Client: The target is a bacterial globin, with this sequence: MELIISYFEPGARPEVTMPDKKLYEVLKEEGVRKLVGDHYACLRKSDISHLFPPDDAAFDLVTKHSADFFIQILGGPSYFNQNRGNPMLIKRHAPFTINPEGRVTWLQCYQEVLSKLQIDPVLILSFWNYINVFSHWMINTDNKTDPNTSGNPSSFKFSR

The starting design is a 66-residue minibinder: MKKYPFYYFEQMIEELFDLFKEFGSADDVIAELYDRAENATSDEERRMYLAMAENVELMKKRAEEN

Backbone model:
């Protein structure tokens, strides 16, 4: 199975759908926490690691928030809506700093961790489609005027 | 302590976390996000708030499925 990073025209808003909730039935809470934790470990070693907290406690906290978010997105318990932990100190109007290359790195880390799952590829693809399309929604406001590295969708496989 | 500019998904997640702490319900969070989108000072900011609201709408739909 090949997970392809999609590129769309600037300003495009392709339809996004929720991942298949059967994925949560297979992964369970522990499986989702491992998946997100492995993704964050990959991010921490990546070219975008400087965008994440260097402190272990703060890093673990944002990892937990992301896991709680995806647990709920997949149809699990509503921890994210009910979480009373310490939030990150991000202001409501903090600038959004994503760029197209950061999206690619972020998605490549999910390619790596998803490729290791031994589950129905259709369920994996449903999760991939959500993050692949939705991450593009965010960068379609990049408004870059320079030549760029954008092009046809490409796949990037972990180490082979 | 420094603020770290996260990627879009992580920033969205942290801002939604704070919104749910402040407002306590999905309907109130969605209303706030639409209000922020209406008052946004850039197309990027506006689209970000609309995308966040769409995610909360999808979260509500998922919860209603069971």
């Amino acid at each position: 199975m090949e997970l392809i990073i999609s590129y769309f025209e600037p300003g495009a808003r392709p339809e996004v759908t929720m991942p298949d909730k059967k994925l949560y039935e297979v992964l369970k809470e522990e499986g989702v926490r491992k998946l997100v934790g492995d993704h964050y470990a990959c991010l921490r070693k990546s070219d975008i690691s400087h965008l994440f907290p260097p402190d272990d406690a703060a890093f673990d906290l944002v990892t937990k928030h992301s896991a709680d978010f995806f647990i709920q997105i997949l149809g699990g318990p509503s921890y994210f809506n009910q979480n009373r932990g310490n939030p990150m100190l991000i202001k409501r109007h903090a600038p959004f700093t994503i760029n197209p290359e950061g999206r690619v790195t972020w998605l490549q880390c999910y390619q790596e961790v998803l490729s290791k799952l031994q589950i129905d590829p259709v369920l994996i693809l449903s999760f991939w489609n959500y993050i692949n399309v939705f991450s593009h929604w965010m960068i379609n406001t990049d408004n870059k005027t320079d030549p760029n590295t954008s092009g046809n969708p490409s796949s990037f496989k972990f180490s082979r | 302590m420094k603020k770290y500019p996260f990627y879009y998904f992580e920033q969205m997640i942290e801002e939604l976390f704070d919104l749910f702490k402040e407002f306590g319900s999905a309907d109130d969070v969605i209303a706030e996000l639409y209000d922020r989108a209406e008052n946004a000072t850039s197309d990027e900011e506006r689209r970000m708030y609309l995308a966040m609201a769409e995610n909360v709408e999808l979260m509500k739909k998922r919860a209603e499925e069971n």

How does it sit on the globin?

Consultant: Every structure here is predicted, and each effect reflects a computed assessment of the interface rather than a measurement. The binder uses its first and third helices and its opening loop. On helix 1, Phe9, Met12 and Ile13 meet an aromatic surface that includes target Phe69, Trp106 and Phe134, while binder Glu10 hydrogen-bonds to target Tyr40 and Trp106. Helix 3 runs from target Met138 across to Lys21.

Client: The first trial is Lys3Arg, in the binder's opening loop. The lysine has no lasting contact with the target. What happens?

Consultant: The prediction is essentially unchanged. The arginine only grazes target Pro95, so exchanging one positive side chain for another seems to matter little here. The starting design remains the parent, the design on which each trial is built.

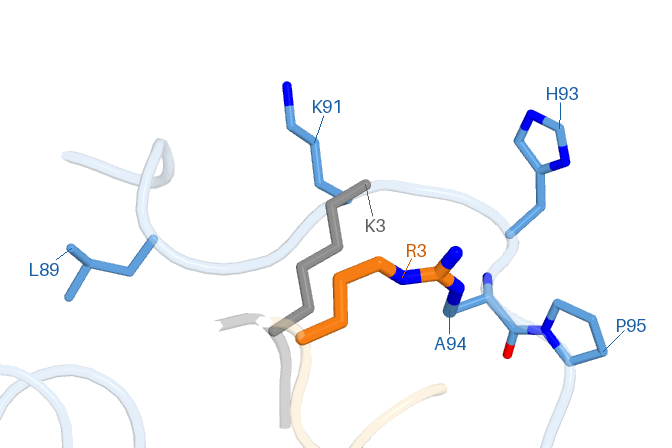
Lys3Arg near target Ala94 and Pro95, with the old side chain gray, the new one orange and target residues blue. Throughout, dashed lines are the polar contacts of just the one model drawn; the description keeps to bonds found in a majority of the models.

Client: What about Glu10Trp with Glu14Leu, on helix 1? Glu10 bonds to target Tyr40 and Trp106, and Glu14 to target His65.

Consultant: The pair is computed to be unfavorable. No reliable pose emerges, so the new contacts are unknown. Both edits remove hydrogen-bond acceptors and tryptophan adds bulk, which may explain it, but their effects can't be separated.

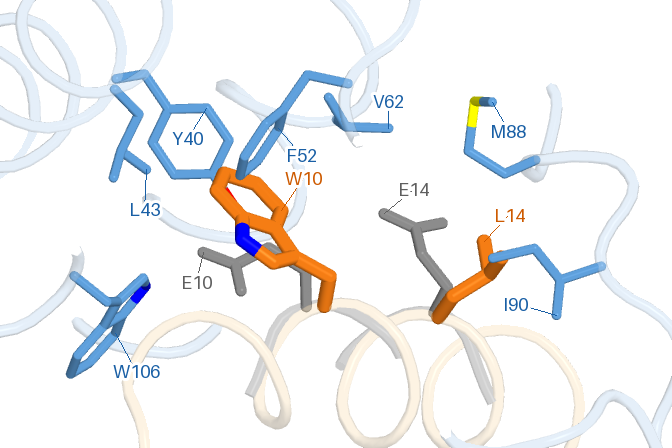
Glu10Trp and Glu14Leu overlaid on the parent's pose, near target Tyr40, Met88 and Trp106.

Client: Next come Glu10Val, Leu16Phe, Tyr49Asp and Arg62Asn. Glu10 has those same bonds, and Leu16 touches target Phe80. On helix 3, Tyr49 brushes target His93, and Arg62 bonds to the target backbone at Pro19, Ile73 and Leu74.

Consultant: This comes out far behind in the prediction, again without a dependable pose. Valine can't make the glutamate's bonds, and asparagine lacks arginine's reach. Losing both anchors is a plausible cause, though any of the four edits could contribute.

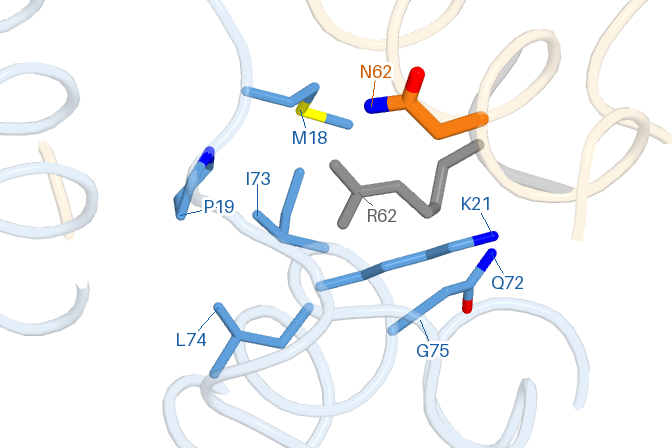
Arg62Asn overlaid on the parent's pose, near target Pro19, Ile73 and Leu74.

Client: And Tyr4Met with Tyr8Ser? Tyr4, in the loop, rests on target Pro53 and Pro54, and Tyr8, on helix 1, on target Ile98 and Met138.

Consultant: It is computed to be about neutral, so the parent stays. The pose shifts, the methionine finds no stable partner, and the serine just reaches target Met138. Binder Phe9 and Met12 gain packing, perhaps offsetting the lost rings and Glu10's lost bond to target Tyr40.

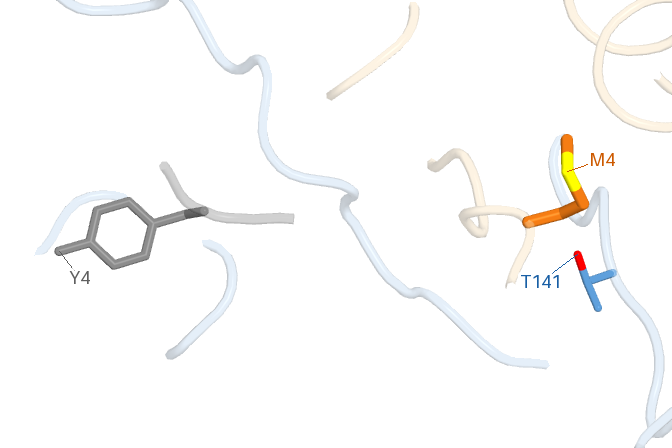
Tyr4Met with target Thr141, the parent overlaid on the new pose.

Client: What if Tyr8Ser comes with Tyr7Arg instead? Loop residue Tyr7 lies against target Leu51, Phe52, Ile98 and Gly102.

Consultant: That comes out level with the parent and isn't kept. In a shifted pose, the arginine skims target Ile98 and Met138, and the serine touches Ile98. Neither tyrosine appears essential at this stage.

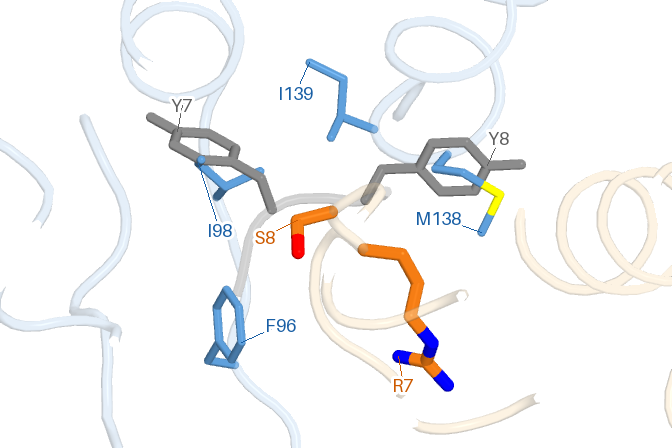
Tyr7Arg and Tyr8Ser near target Ile98 and Met138, the parent overlaid on the new pose.

Client: How does Asp43Gln fare? That helix 3 aspartate has no regular partner on the target.

Consultant: The prediction hardly moves, and the parent stands. The glutamine does hydrogen-bond to target Asp142, but a peripheral bond may gain little over bonding to water.

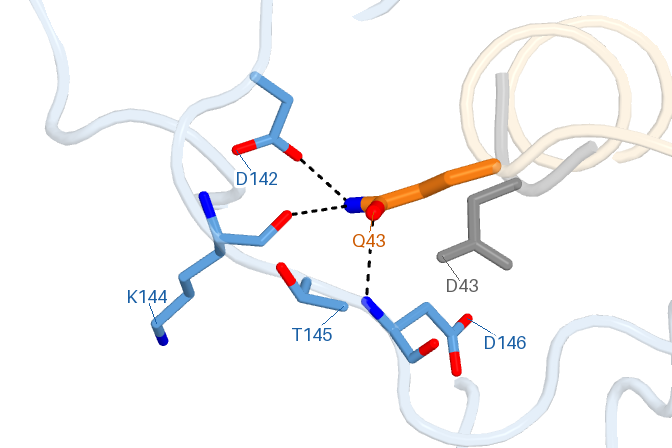
Asp43Gln near target Asp142 and Lys144.

Client: Then there is Asp43Pro with Met59Leu. Met59, also on helix 3, sits among target Phe69, Gln72, Ile73 and Phe80.

Consultant: This pair comes out ahead in the prediction and becomes the parent. The leucine keeps those neighbors and adds a backbone hydrogen bond with target Gln72, while the proline makes no lasting contact. A less flexible hydrophobic side chain may suit this pocket, though proline could also help by stiffening the start of the helix.

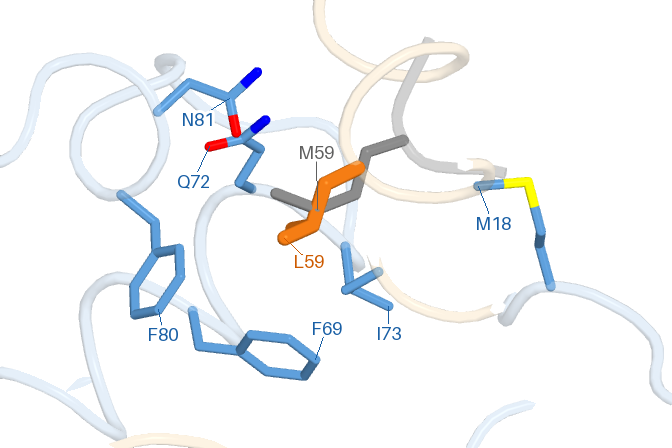
Met59Leu among target Phe69, Gln72, Ile73 and Phe80.

Client: What of Tyr7Glu with Gln11Met? In this parent, Tyr7 touches target Leu51 and Phe52, and Gln11, on helix 1, touches target Phe96.

Consultant: Together they are computed to be unfavorable. The glutamate meets target Leu51 and Thr97 but not Phe52, and the methionine stays on target Phe96. A negative charge may sit poorly on that nonpolar patch, or the glutamine's polar tip may be missed.

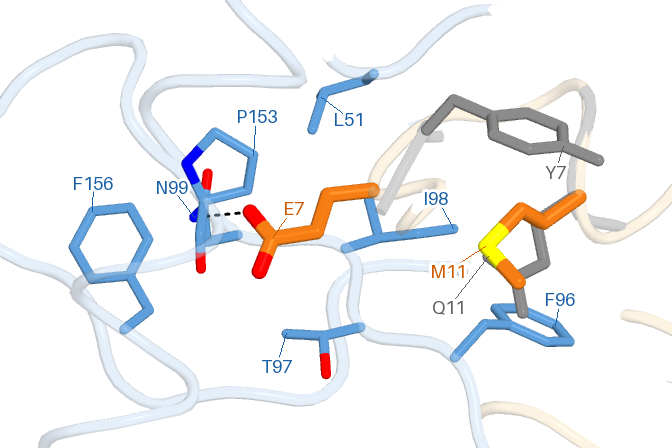
Tyr7Glu and Gln11Met near target Leu51, Phe96 and Thr97.

Client: Another trial combines Ile13Val, Glu44Ala, Glu54Leu and Leu58Phe. Ile13 touches target His65, Ser66, Phe69 and Phe80. On helix 3, Glu44 lies by target Asn140 and Asp142, Glu54 on target Phe134 and Trp137, and Leu58 on target Met18 and Phe134.

Consultant: The set is computed to be favorable, and all four carry forward. The valine keeps its neighbors except target Ser66, and the alanine removes a negative charge beside target Asp142. The leucine reaches target Val16, and the phenylalanine spreads over target Val16, Thr17, Met18 and Tyr130. Less repulsion and broader hydrophobic cover may both help, but no edit is isolated.

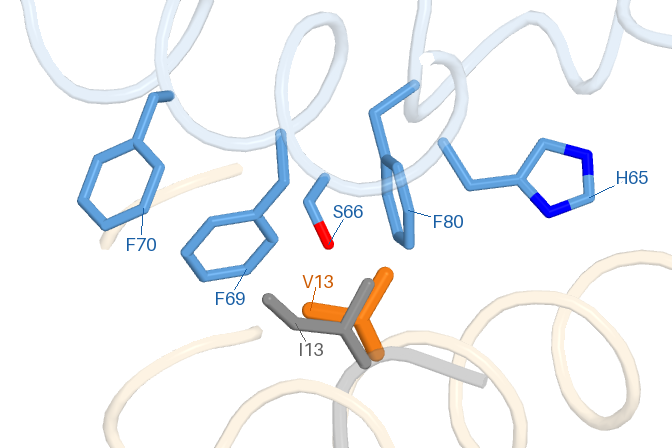
Ile13Val near target His65, Phe69 and Phe80.

Client: Suppose two of those change again, as Val13His and Phe58Met. Val13 touches target His65, Phe69 and Phe80, and Phe58 covers the patch you just described.

Consultant: The prediction puts that behind the parent. The histidine bonds to target Ser66 but loses His65. The methionine keeps target Val16 and Met18, trading Thr17 and Tyr130 for Phe134. The cost could come from burying a polar ring, from giving up the broad aromatic face, or both.

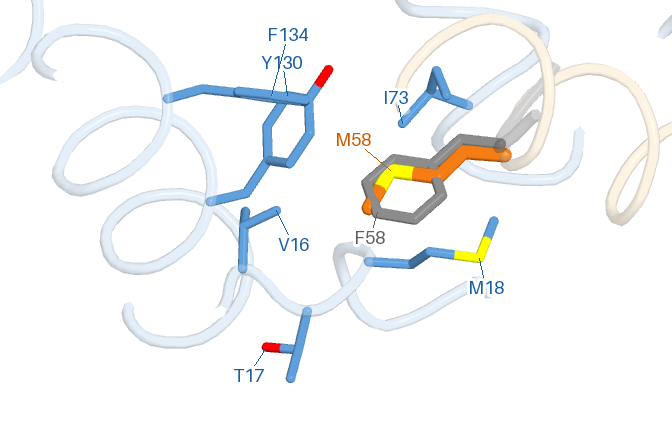
Phe58Met near target Val16, Met18, Tyr130 and Phe134.

Client: How about Tyr8Ser with Phe17Leu, both on helix 1? Tyr8 now touches target Ile48, Ile98 and Gly102. Phe17 meets target His65, Phe80 and several residues from Asn83 to Pro87.

Consultant: They come out ahead in the prediction, giving a new parent. The serine only brushes target Ile98 and Met138, and the leucine keeps just target His65 and Phe80. Binder Arg47 gains a bond to the backbone of target Trp137, but the contacts don't clearly explain why smaller side chains do better.

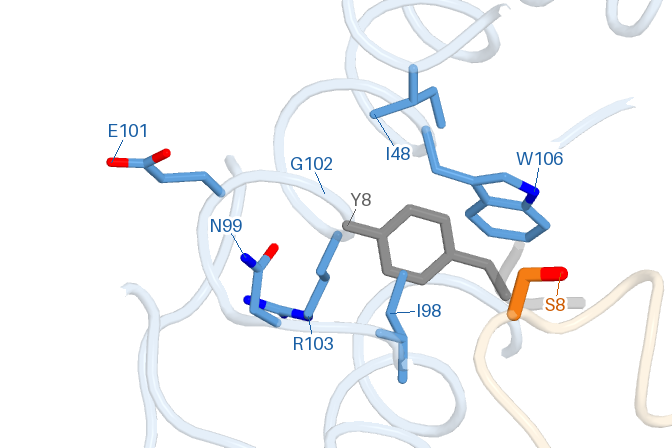
Tyr8Ser near target Ile48, Ile98 and Gly102.

Client: And Phe6Leu alone? In this parent, that loop phenylalanine makes only glancing contact with target Thr97 and Ile98.

Consultant: It is computed to be favorable and is kept. The leucine lies against target Pro53, Val62 and Phe158, and its backbone hydrogen-bonds to that of target Leu51. Binder Pro5 also settles on that target leucine, suggesting that the smaller side chain lets the loop fit more closely.

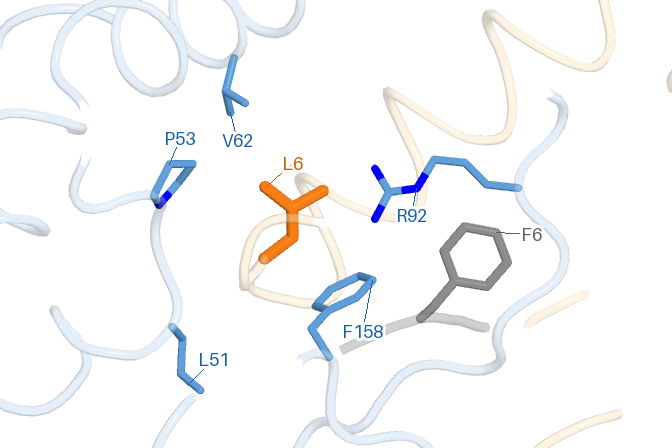
Phe6Leu near target Leu51, Pro53 and Val62, the parent overlaid on the new pose.

Client: What does Met12Arg do? The methionine, on helix 1, contacts target Phe69, Phe134 and Met138.

Consultant: It falls far behind in the prediction. The arginine scarcely reaches target Met138, the pose shifts, and binder Met48 loses target Phe96 and Met138. This hydrophobic site probably offers nothing to compensate for burying a charge.

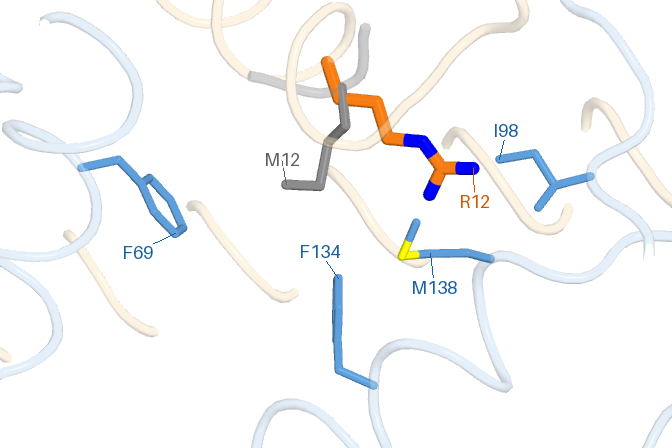
Met12Arg near target Phe69, Phe134 and Met138.

Client: Ala26Asn is on helix 2, where the alanine has no consistent target contact. What is the result?

Consultant: The edit comes out ahead in the prediction and joins the parent. The asparagine hydrogen-bonds to target Asn81, plausibly giving helix 2 a foothold. Binder Phe9 also gains target Met138, so the bond may not be the whole reason.

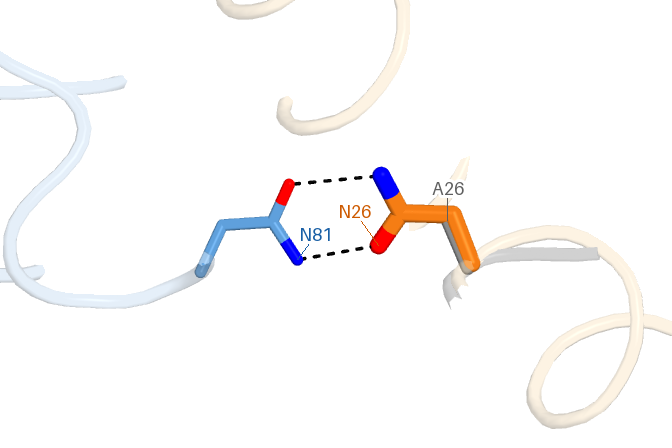
Ala26Asn beside target Asn81.

Client: And Glu15Trp? That helix 1 glutamate leans on target Phe96.

Consultant: That one is computed to be unfavorable. The tryptophan lies on target Pro95 instead, and binder Tyr4, Pro5 and Phe9 each lose a contact, although others gain. Its bulk may disturb how the loop and helix sit.

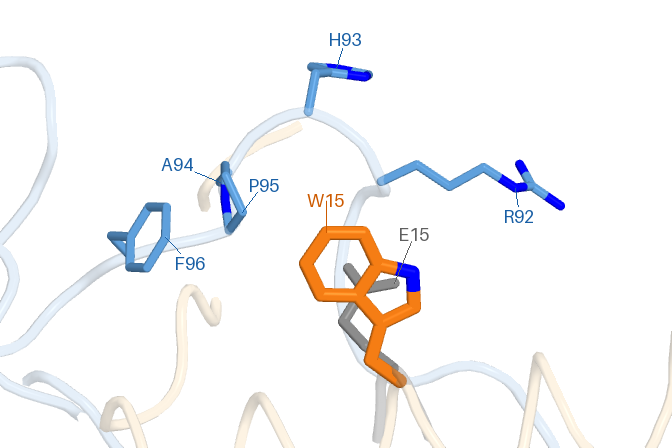
Glu15Trp near target Pro95 and Phe96.

Client: What about Ala51Trp, on helix 3? The alanine touches target Trp137.

Consultant: It comes out behind in the prediction. The tryptophan reaches target Phe134, Trp137 and Met138, but binder Glu10 loses its bond to target Trp106, Gln11 its bond to the backbone of target Pro95, and Met12 its contact with target Phe134. The ring seems to gain its contacts at helix 1's expense.

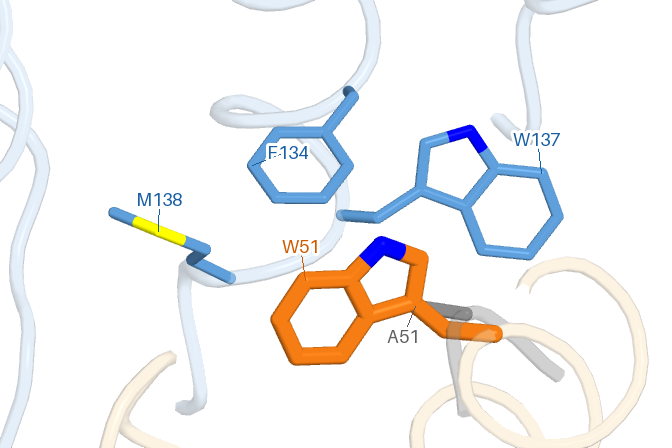
Ala51Trp against target Phe134, Trp137 and Met138.

Client: Which design is best overall?

Consultant: The parent that emerges from the Ala26Asn trial: MKKYPLYSFEQMVEELLDLFKEFGSNDDVIAELYDRAENATSPAERRMYLAMALNVEFLKKRAEEN

It carries Phe6Leu, Tyr8Ser, Ile13Val, Phe17Leu, Ala26Asn, Asp43Pro, Glu44Ala, Glu54Leu, Leu58Phe and Met59Leu. It comes out far ahead of the start in the prediction, with a confidently modelled interface.

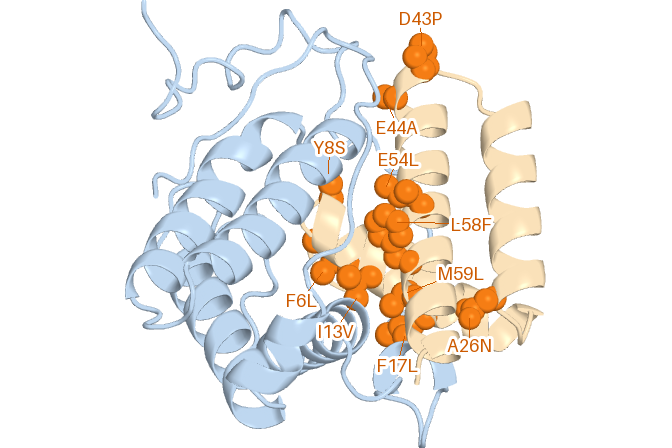
The final complex, with the target pale blue, the binder pale orange and side chains that differ from the start as orange spheres.

Client: So what does this target want from a binder?

Consultant: The predictions favor a hydrophobic center, with binder Phe9 and Met12 against target Phe69, Phe134 and Met138. The favored combinations add compact nonpolar residues at binder positions 13, 17 and 59 around target Phe80, leucine at 54 and phenylalanine at 58 by target Val16, and no negative charge at 44. In the binder's loop, leucine is preferred to phenylalanine at 6.

They also favor designs with well-placed polar anchors: binder Glu10 to target Tyr40 and Trp106, Glu14 to target His65, Asn26 to target Asn81, and Arg62 to the target backbone. Of these, only Asn26 is supported by a single edit.

On the binder, the predictions argue against arginine at 12 and tryptophan at 15 or 51. Less certainly, because the edits come in groups, they argue against glutamate at 7, histidine at 13 and hydrophobic replacements for Glu10.